Q: How does a small protein grip a site made mostly of oily helical side chains, with polar groups scattered among them?

A: In general, by covering the nonpolar surface closely without stranding polar groups away from water. The target here is a MarR family transcriptional regulator from Bacteroidales, and the binder is a 65-residue minibinder. All structures and binding effects are computed, and only experiments could confirm them.

Q: These are the starting sequences.

Target: MKHIPKENIKVSLSVGFLASLQDRHNERYSKHEAFCYLLDKACEHYMPKAVSKEVADELKDFQFVTTKTQLAEDWHWHRATVRQFLEKLAEHGLIHCKEFETKYTIITMIGMKDGNVPTMRNSILEPIIRFTMDSWFNGTSTTEETAVVCGQIVKGAVALSQENNSASTSSDNQLSSDDIATCMIGRLVDCMPLVDEEEHNRLQLRNAIFKFFTRVLNRDWLQLLLLIKELPDIASHGKSASAKLNTAEDMSLFQSLCSAYKACCPTSTVETTAKPVINAKADNHK

Binder: MEKKKLTPLDLPKIFLLIIKYVFSGESDDPEEFLEKIYEEFGITDEKDKELIEDLLYKIREYKKQ

Predicted complex (target, then binder):
């Protein structure tokens, strides 16, 4: 068997796993550490606070904004070394750099992809899930009808995965019922009338709902949809949930869910006894 | 003037019918199959028909992989 040159071998790793392997020993970055830093900043869509809203609105996936001075400080390198490193990465087709203003650099990481970008299965299911959840939120479907439909979507998606199973060589083509439920819960959160648009808070809410759905509600869609309708009253007025909370763990998961919801809808009756400020009256002077 | 609308209860049933059609060998012409779906479920809205056509196309492409 012939030896395969390292240049011809490619490996696919998540940025999160790669970051978990880093074990820094010096304040000065190695080139490997500097490259991982670029990956992390691209995942964050990092930009300095001074960057204008126009630039922020134009950032594409896996881009971020920095300065060579900032990189030099963070890596403990001379600025010339940073420039040479970025030029070398660009020559190898690993990044693209675009300068703007007098000091900012937009860096694009080439070849990154979201491992959760919808596969063909997600592309098939998304329209069905969207139609179902939108119909529930706009009042076209009852809660009971929607719960039945949710169960049927899961059944159909599992059936689709099983039909393709014998021909598939990739386990990535398998879609579990919990994977499908995660997609549906994601749409639920997207449709909820939430005030806070912080992506972190919305992700925590999705995770809290999923944990409660699977661990407390035993994957009962009707109970989940009833809970979603109750959340505003529970969070605002201390109403008891209709769901049965039998254990200390059930209560803990419920409290976590309520906290995650409140983080997305930080609305309370303010301690104001004053009347709302009325509009200024038009001047009646002749 | 009222148009028939695809319902959430019908869509998963149609989804399963499309899966069965595609994976059993597509014995009918796809256009004939779609017309039977539209008749059975009373679908007249063009946007609803586009959704169902798109679903059939995507499941056919999924099988090719």
């Amino acid at each position: 068997m012939k030896h395969i040159p390292k240049e011809n071998i490619k490996v696919s790793l998540s940025v999160g796993f790669l970051a978990s392997l880093q074990d820094r020993h010096n304040e000065r970055y190695s080139k490997h550490e500097a490259f991982c830093y670029l990956l992390d900043k691209a995942c964050e869509h990092y930009m300095p606070k001074a960057v204008s809203k126009e630039v922020a609105d134009e950032l594409k996936d896996f881009q971020f904004v920095t300065t060579k001075t900032q990189l030099a400080e963070d890596w403990h390198w001379h600025r010339a070394t940073v420039r040479q490193f970025l030029e070398k990465l660009a020559e190898h087709g690993l990044i693209h750099c675009k300068e703007f203003e007098t000091k900012y650099t937009i860096i694009t990481m080439i070849g990154m992809k979201d491992g959760n970008v919808p596969t063909m299965r997600n592309s098939i299911l998304e329209p069905i899930i969207r139609f179902t959840m939108d119909s529930w939120f706009n009042g076209t479907s009852t809660t009971e009808e929607t719960a039945v439909v949710c169960g049927q979507i899961v059944k159909g998606a599992v059936a689709l995965s099983q039909e393709n199973n014998s021909a598939s060589t990739s386990s990535d083509n398998q879609l579990s019922s919990d994977d499908i439920a995660t997609c549906m819960i994601g749409r639920l959160v997207d449709c909820m009338p939430l005030v806070d648009e912080e992506e972190h808070n919305r992700l925590q809410l999705r995770n809290a709902i999923f944990k409660f759905f699977t661990r407390v509600l035993n994957r009962d869609w009707l109970q989940l949809l009833l809970l979603i309708k109750e959340l505003p009253d529970i969070a605002s007025h201390g109403k008891s949930a209709s769901a049965k909370l039998n254990t200390a763990e059930d209560m803990s998961l419920f409290q976590s869910l309520c906290s995650a919801y409140k983080a997305c809808c930080p609305t309370s009756t303010v301690e104001t006894t004053a009347k709302p400020v009325i509009n200024a009256k038009a001047d009646n002077h002749k | 003037m009222e148009k028939k609308k695809l319902t959430p209860l019908d869509l998963p049933k149609i989804f399963l019918l499309i899966i069965k059609y595609v994976f059993s060998g597509e014995s009918d012409d796809p256009e004939e199959f779609l017309e039977k779906i539209y008749e059975e479920f009373g679908i007249t809205d063009e946007k609803d028909k586009e959704l169902i056509e798109d679903l059939l196309y995507k499941i056919r492409e999924y099988k090719k992989q």

The first trial mutates binder isoleucine 59 to valine. Ile59, in helix 3, rests on target Ile124. What happens to binding?

A: It is predicted to deteriorate, so the starting design remains the incumbent, the best so far. Val59 still touches Ile124, but binder Leu16 and Tyr62 lose contact with target Gly156 and Met120 respectively. The shorter side chain may fill the space less well.

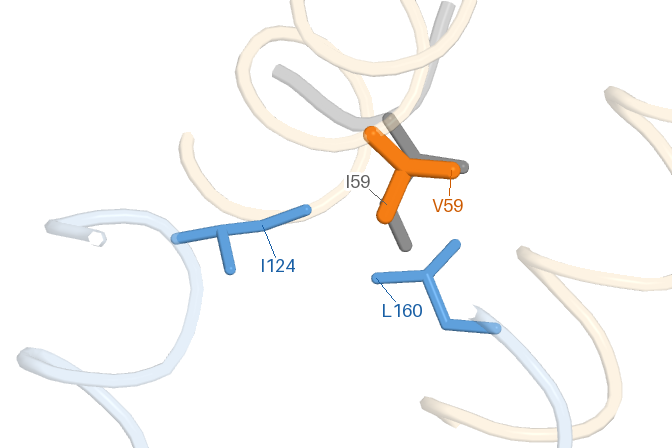
Isoleucine 59 to valine near target Ile124 and Leu160, with the old side chain gray, the new one orange and target residues blue. Throughout, dashed lines are the polar contacts of just the one model drawn; the text follows the consensus of the predictions, so the two can differ.

Q: Next come phenylalanine 15 to histidine and lysine 58 to aspartate. Phe15 lies against target Ile124, Leu125, Ile128, Gly156, Ala157 and Leu160; Lys58 touches Ile124 and hydrogen-bonds to the backbone of target Ser123. Is this a downgrade?

A: Yes, a large predicted one, with no dependable placement of the binder. Histidine brings polarity into an oily patch, and aspartate cannot donate lysine's hydrogen bond. Either or both could be responsible.

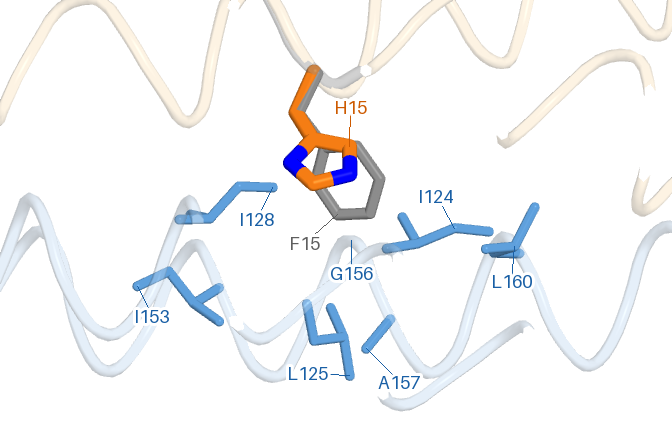
Phenylalanine 15 to histidine, overlaid on the earlier pose, near target Ile124, Ile128 and Leu160.

Q: Leu11 contacts target Ile128 and Phe131. Where does leucine 11 to lysine land relative to the incumbent?

A: Far below it in the predictions, and the binding arrangement becomes uncertain. Burying a charge against two nonpolar side chains is probably costly.

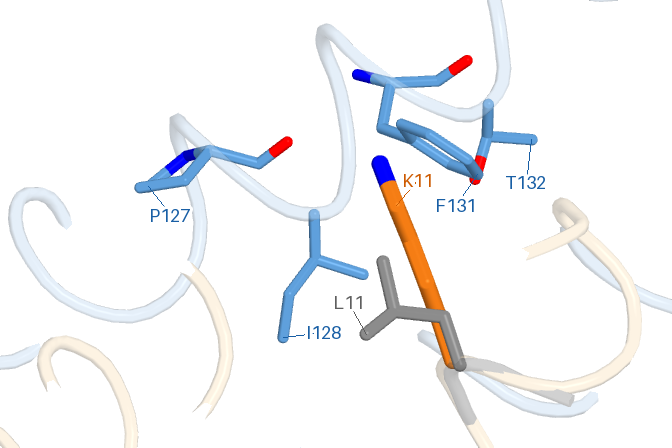
Leucine 11 to lysine, overlaid on the earlier pose, near target Ile128 and Phe131.

Q: Leu6, in a loop, leans on target Phe131. Is leucine 6 to isoleucine likely to make the binder stickier?

A: No, it is predicted to be much less sticky, with no reliable pose. The two residues are isomers, so shape may matter here: isoleucine branches closer to the backbone.

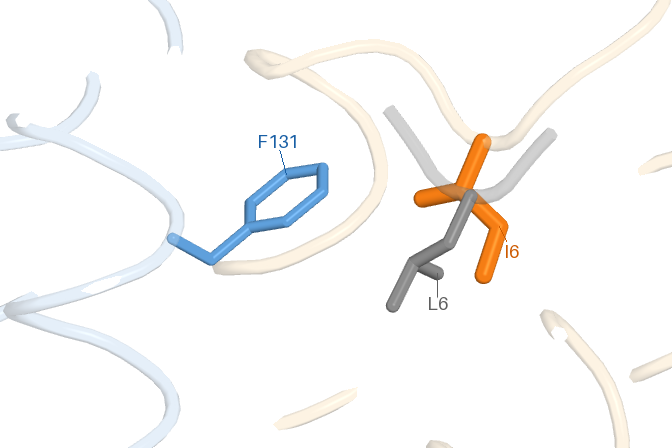
Leucine 6 to isoleucine beside target Phe131.

Q: At that same contact, what does leucine 6 to tyrosine do to affinity?

A: It lowers predicted affinity sharply, again leaving the pose unresolved. An aromatic ring could in principle pair with target Phe131, but this spot seems to favor leucine's particular shape.

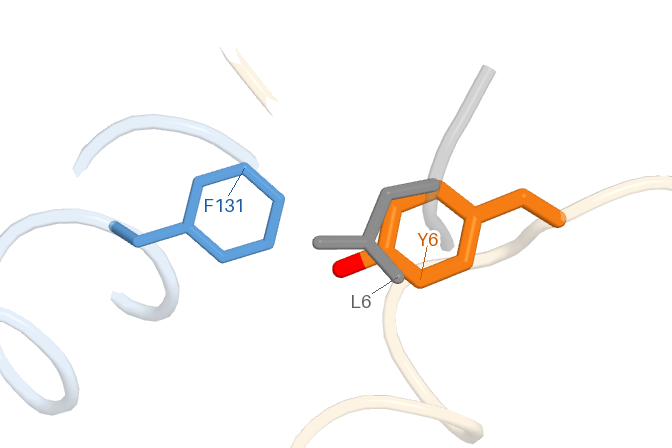
Leucine 6 to tyrosine beside target Phe131.

Q: Back at Ile59, on target Ile124, would isoleucine 59 to phenylalanine bind better or worse?

A: Far worse, the predictions say, and no convincing complex emerges. With valine also falling short, the space appears sized for isoleucine.

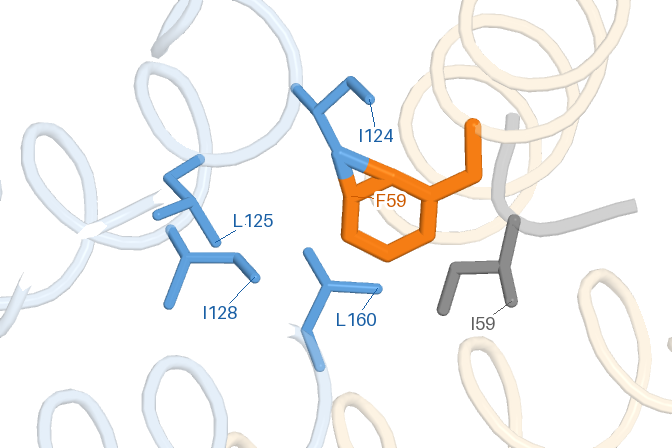
Isoleucine 59 to phenylalanine near target Ile124, Leu125, Ile128 and Leu160.

Q: Leu55, in helix 3, meets target Ile128. What happens with leucine 55 to phenylalanine?

A: Predicted binding deteriorates greatly, and the binder has no clear position. The ring may crowd a contact that leucine already fills.

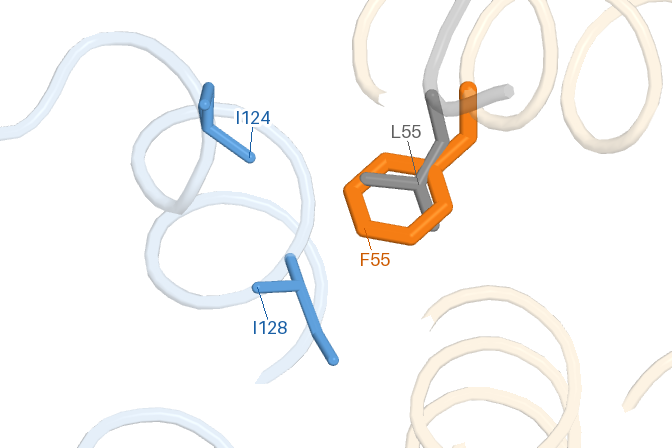
Leucine 55 to phenylalanine near target Ile124 and Ile128.

Q: Lys63 only grazes target Asn164. Should lysine 63 to leucine count as a downgrade?

A: Yes, a severe computed downgrade, without a trustworthy pose. So faint a contact does not explain it, though this polar edge may suit a charged side chain better.

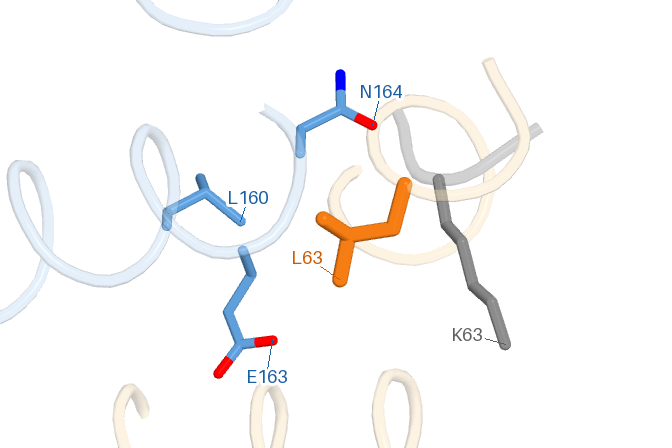
Lysine 63 to leucine, overlaid on the earlier pose, near target Glu163 and Asn164.

Q: Leu51, in helix 3, just brushes target Pro127 and Phe131. Where does leucine 51 to phenylalanine land?

A: Above the incumbent in predicted binding, so the mutation is kept. Phe51 sits against both residues, and binder Pro8 gains target Val149. The larger ring plausibly spans a gap that leucine leaves open.

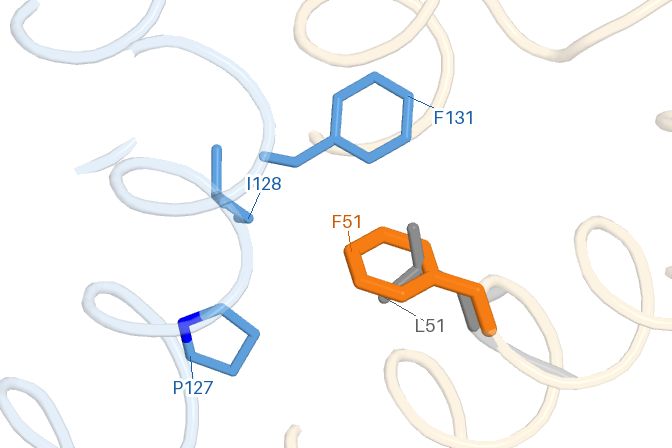
Leucine 51 to phenylalanine near target Pro127 and Phe131.

Q: With Phe51 now on target Pro127 and Phe131, is phenylalanine 51 to tyrosine likely to be stickier?

A: No, far less sticky by prediction, with the pose in doubt, so Phe51 stays. Tyrosine adds only a hydroxyl, which may clash or lack a hydrogen-bond partner on this nonpolar surface.

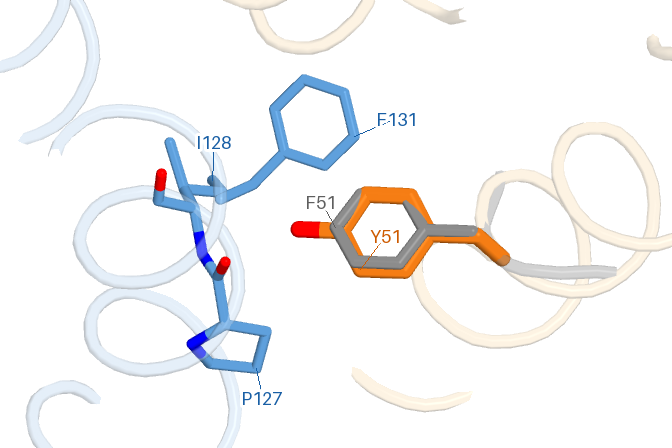
Phenylalanine 51 to tyrosine, overlaid on the earlier pose, near target Pro127 and Phe131.

Q: Pro12, in helix 1, touches target Val149 and Gln152. What does proline 12 to valine do to affinity?

A: It raises predicted affinity, and this variant becomes the incumbent. Val12 keeps Gln152 and trades Val149 for target Ile153. Binder Pro8 gains target Thr132, while Phe15 and Phe23 lose target Ala157 and Asn164 respectively. Valine may fit better, and it supplies a backbone NH that could steady the helix.

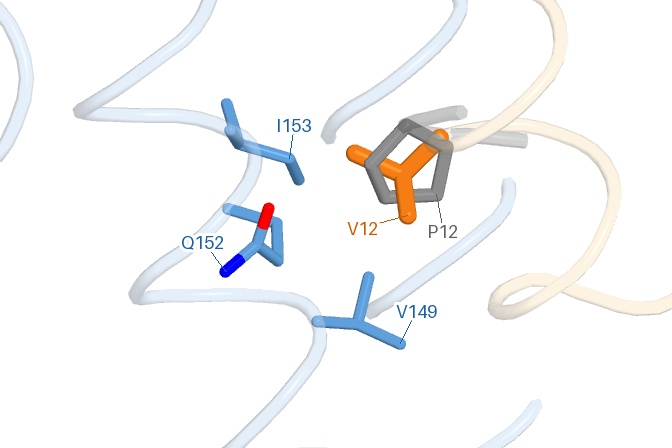
Proline 12 to valine near target Val149, Gln152 and Ile153.

Q: Leu6 rests on target Phe131, which binder Thr7 scarcely reaches. Would leucine 6 to tyrosine with threonine 7 to isoleucine bind better or worse?

A: Much worse in the predictions, with no settled pose. Tyr6 alone already fares badly in the starting design, so it may account for this; the effect of Ile7 cannot be separated.

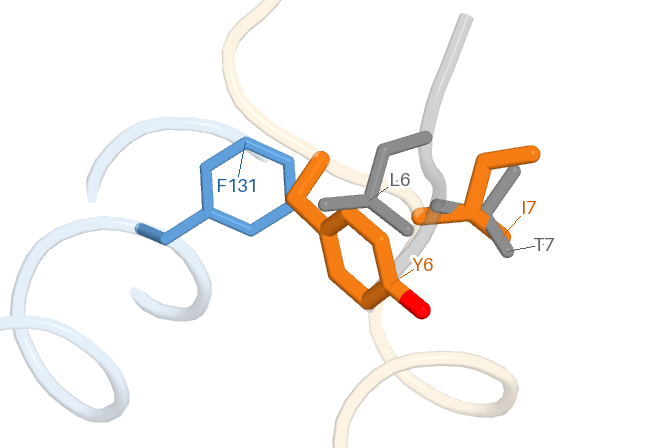
Leucine 6 to tyrosine and threonine 7 to isoleucine, overlaid on the earlier pose, beside target Phe131.

Q: Neither Glu35, in helix 2, nor Ile43, in a loop, touches the target consistently. What happens with glutamate 35 to glutamine plus isoleucine 43 to leucine?

A: Predicted binding improves, and both mutations are carried forward. Neither new residue makes steady contact, so the interface offers no explanation. Removing a negative charge or adjusting the binder's own packing might help, but neither mutation can be credited alone.

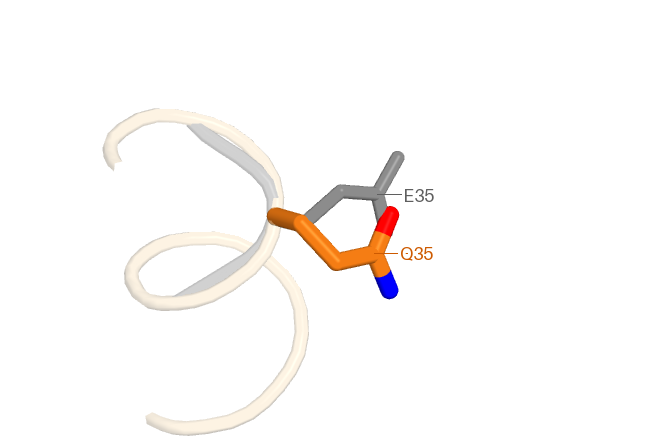
Glutamate 35 to glutamine, with the old binder overlaid on the new pose and no target residue close enough to draw.

Q: Leu16, in helix 1, now only skims target Gly156. Is leucine 16 to phenylalanine a downgrade?

A: Yes, a predicted downgrade, so Leu16 stays. Phe16 reaches target Gly156 and Ala157, but the binder shifts. Its Leu55 gains target Pro127, while Phe15 and Ile19 lose Gly156 and Phe23 loses target Leu160. The ring seems to make its contacts by prying its neighbors away.

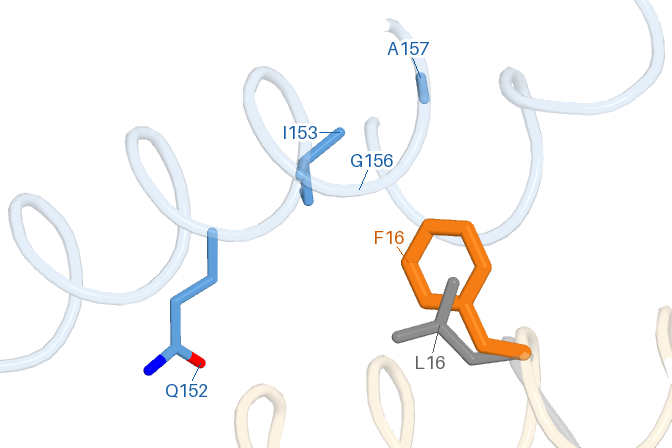
Leucine 16 to phenylalanine, with the old binder overlaid on the new pose, near target Gly156 and Ala157.

Q: Lys3, in a loop, has no lasting target contact. Where does lysine 3 to asparagine land?

A: On par in the predictions, so the incumbent stands. Asn3 also stays clear of the target, probably a swap of one exposed polar group for another.

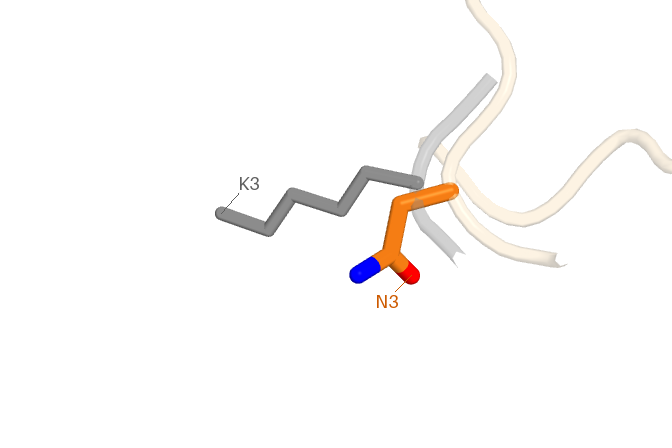
Lysine 3 to asparagine, with no target residue close enough to draw.

Q: Which design is best overall?

A: The one carrying Val12, Gln35, Leu43 and Phe51. It is predicted to bind far better than the start, with a confidently modelled interface.

Final binder: MEKKKLTPLDLVKIFLLIIKYVFSGESDDPEEFLQKIYEEFGLTDEKDKEFIEDLLYKIREYKKQ

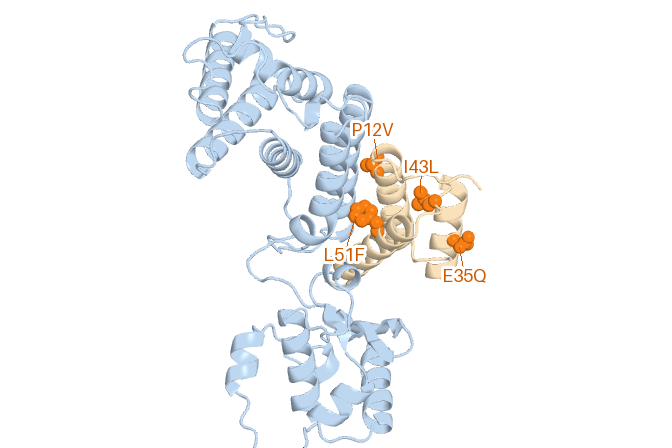
The final complex, with the target pale blue, the binder pale orange and the mutated side chains as orange spheres.

Q: What does this target want from a binder?

A: The predictions favor closely fitted nonpolar side chains. Binder Leu6, Pro8 and Leu11 gather around target Phe131, Leu9 covers target Val149, and Val12 meets target Gln152 and Ile153. Phe15, Leu55 and Ile59 cover the patch formed by target Ile124 and Ile128, while Ile19, Phe23 and Tyr62 surround target Leu160. Phe51 reaches target Pro127, and Lys58 hydrogen-bonds to the backbone of target Ser123.

Added bulk is favored at binder position 51, where leucine falls short, provided the ring has no hydroxyl. The predictions disfavor aromatic rings at 6, 16, 55 and 59, isoleucine at 6, valine at 59, lysine at 11, leucine at 63, and histidine at 15 combined with aspartate at 58.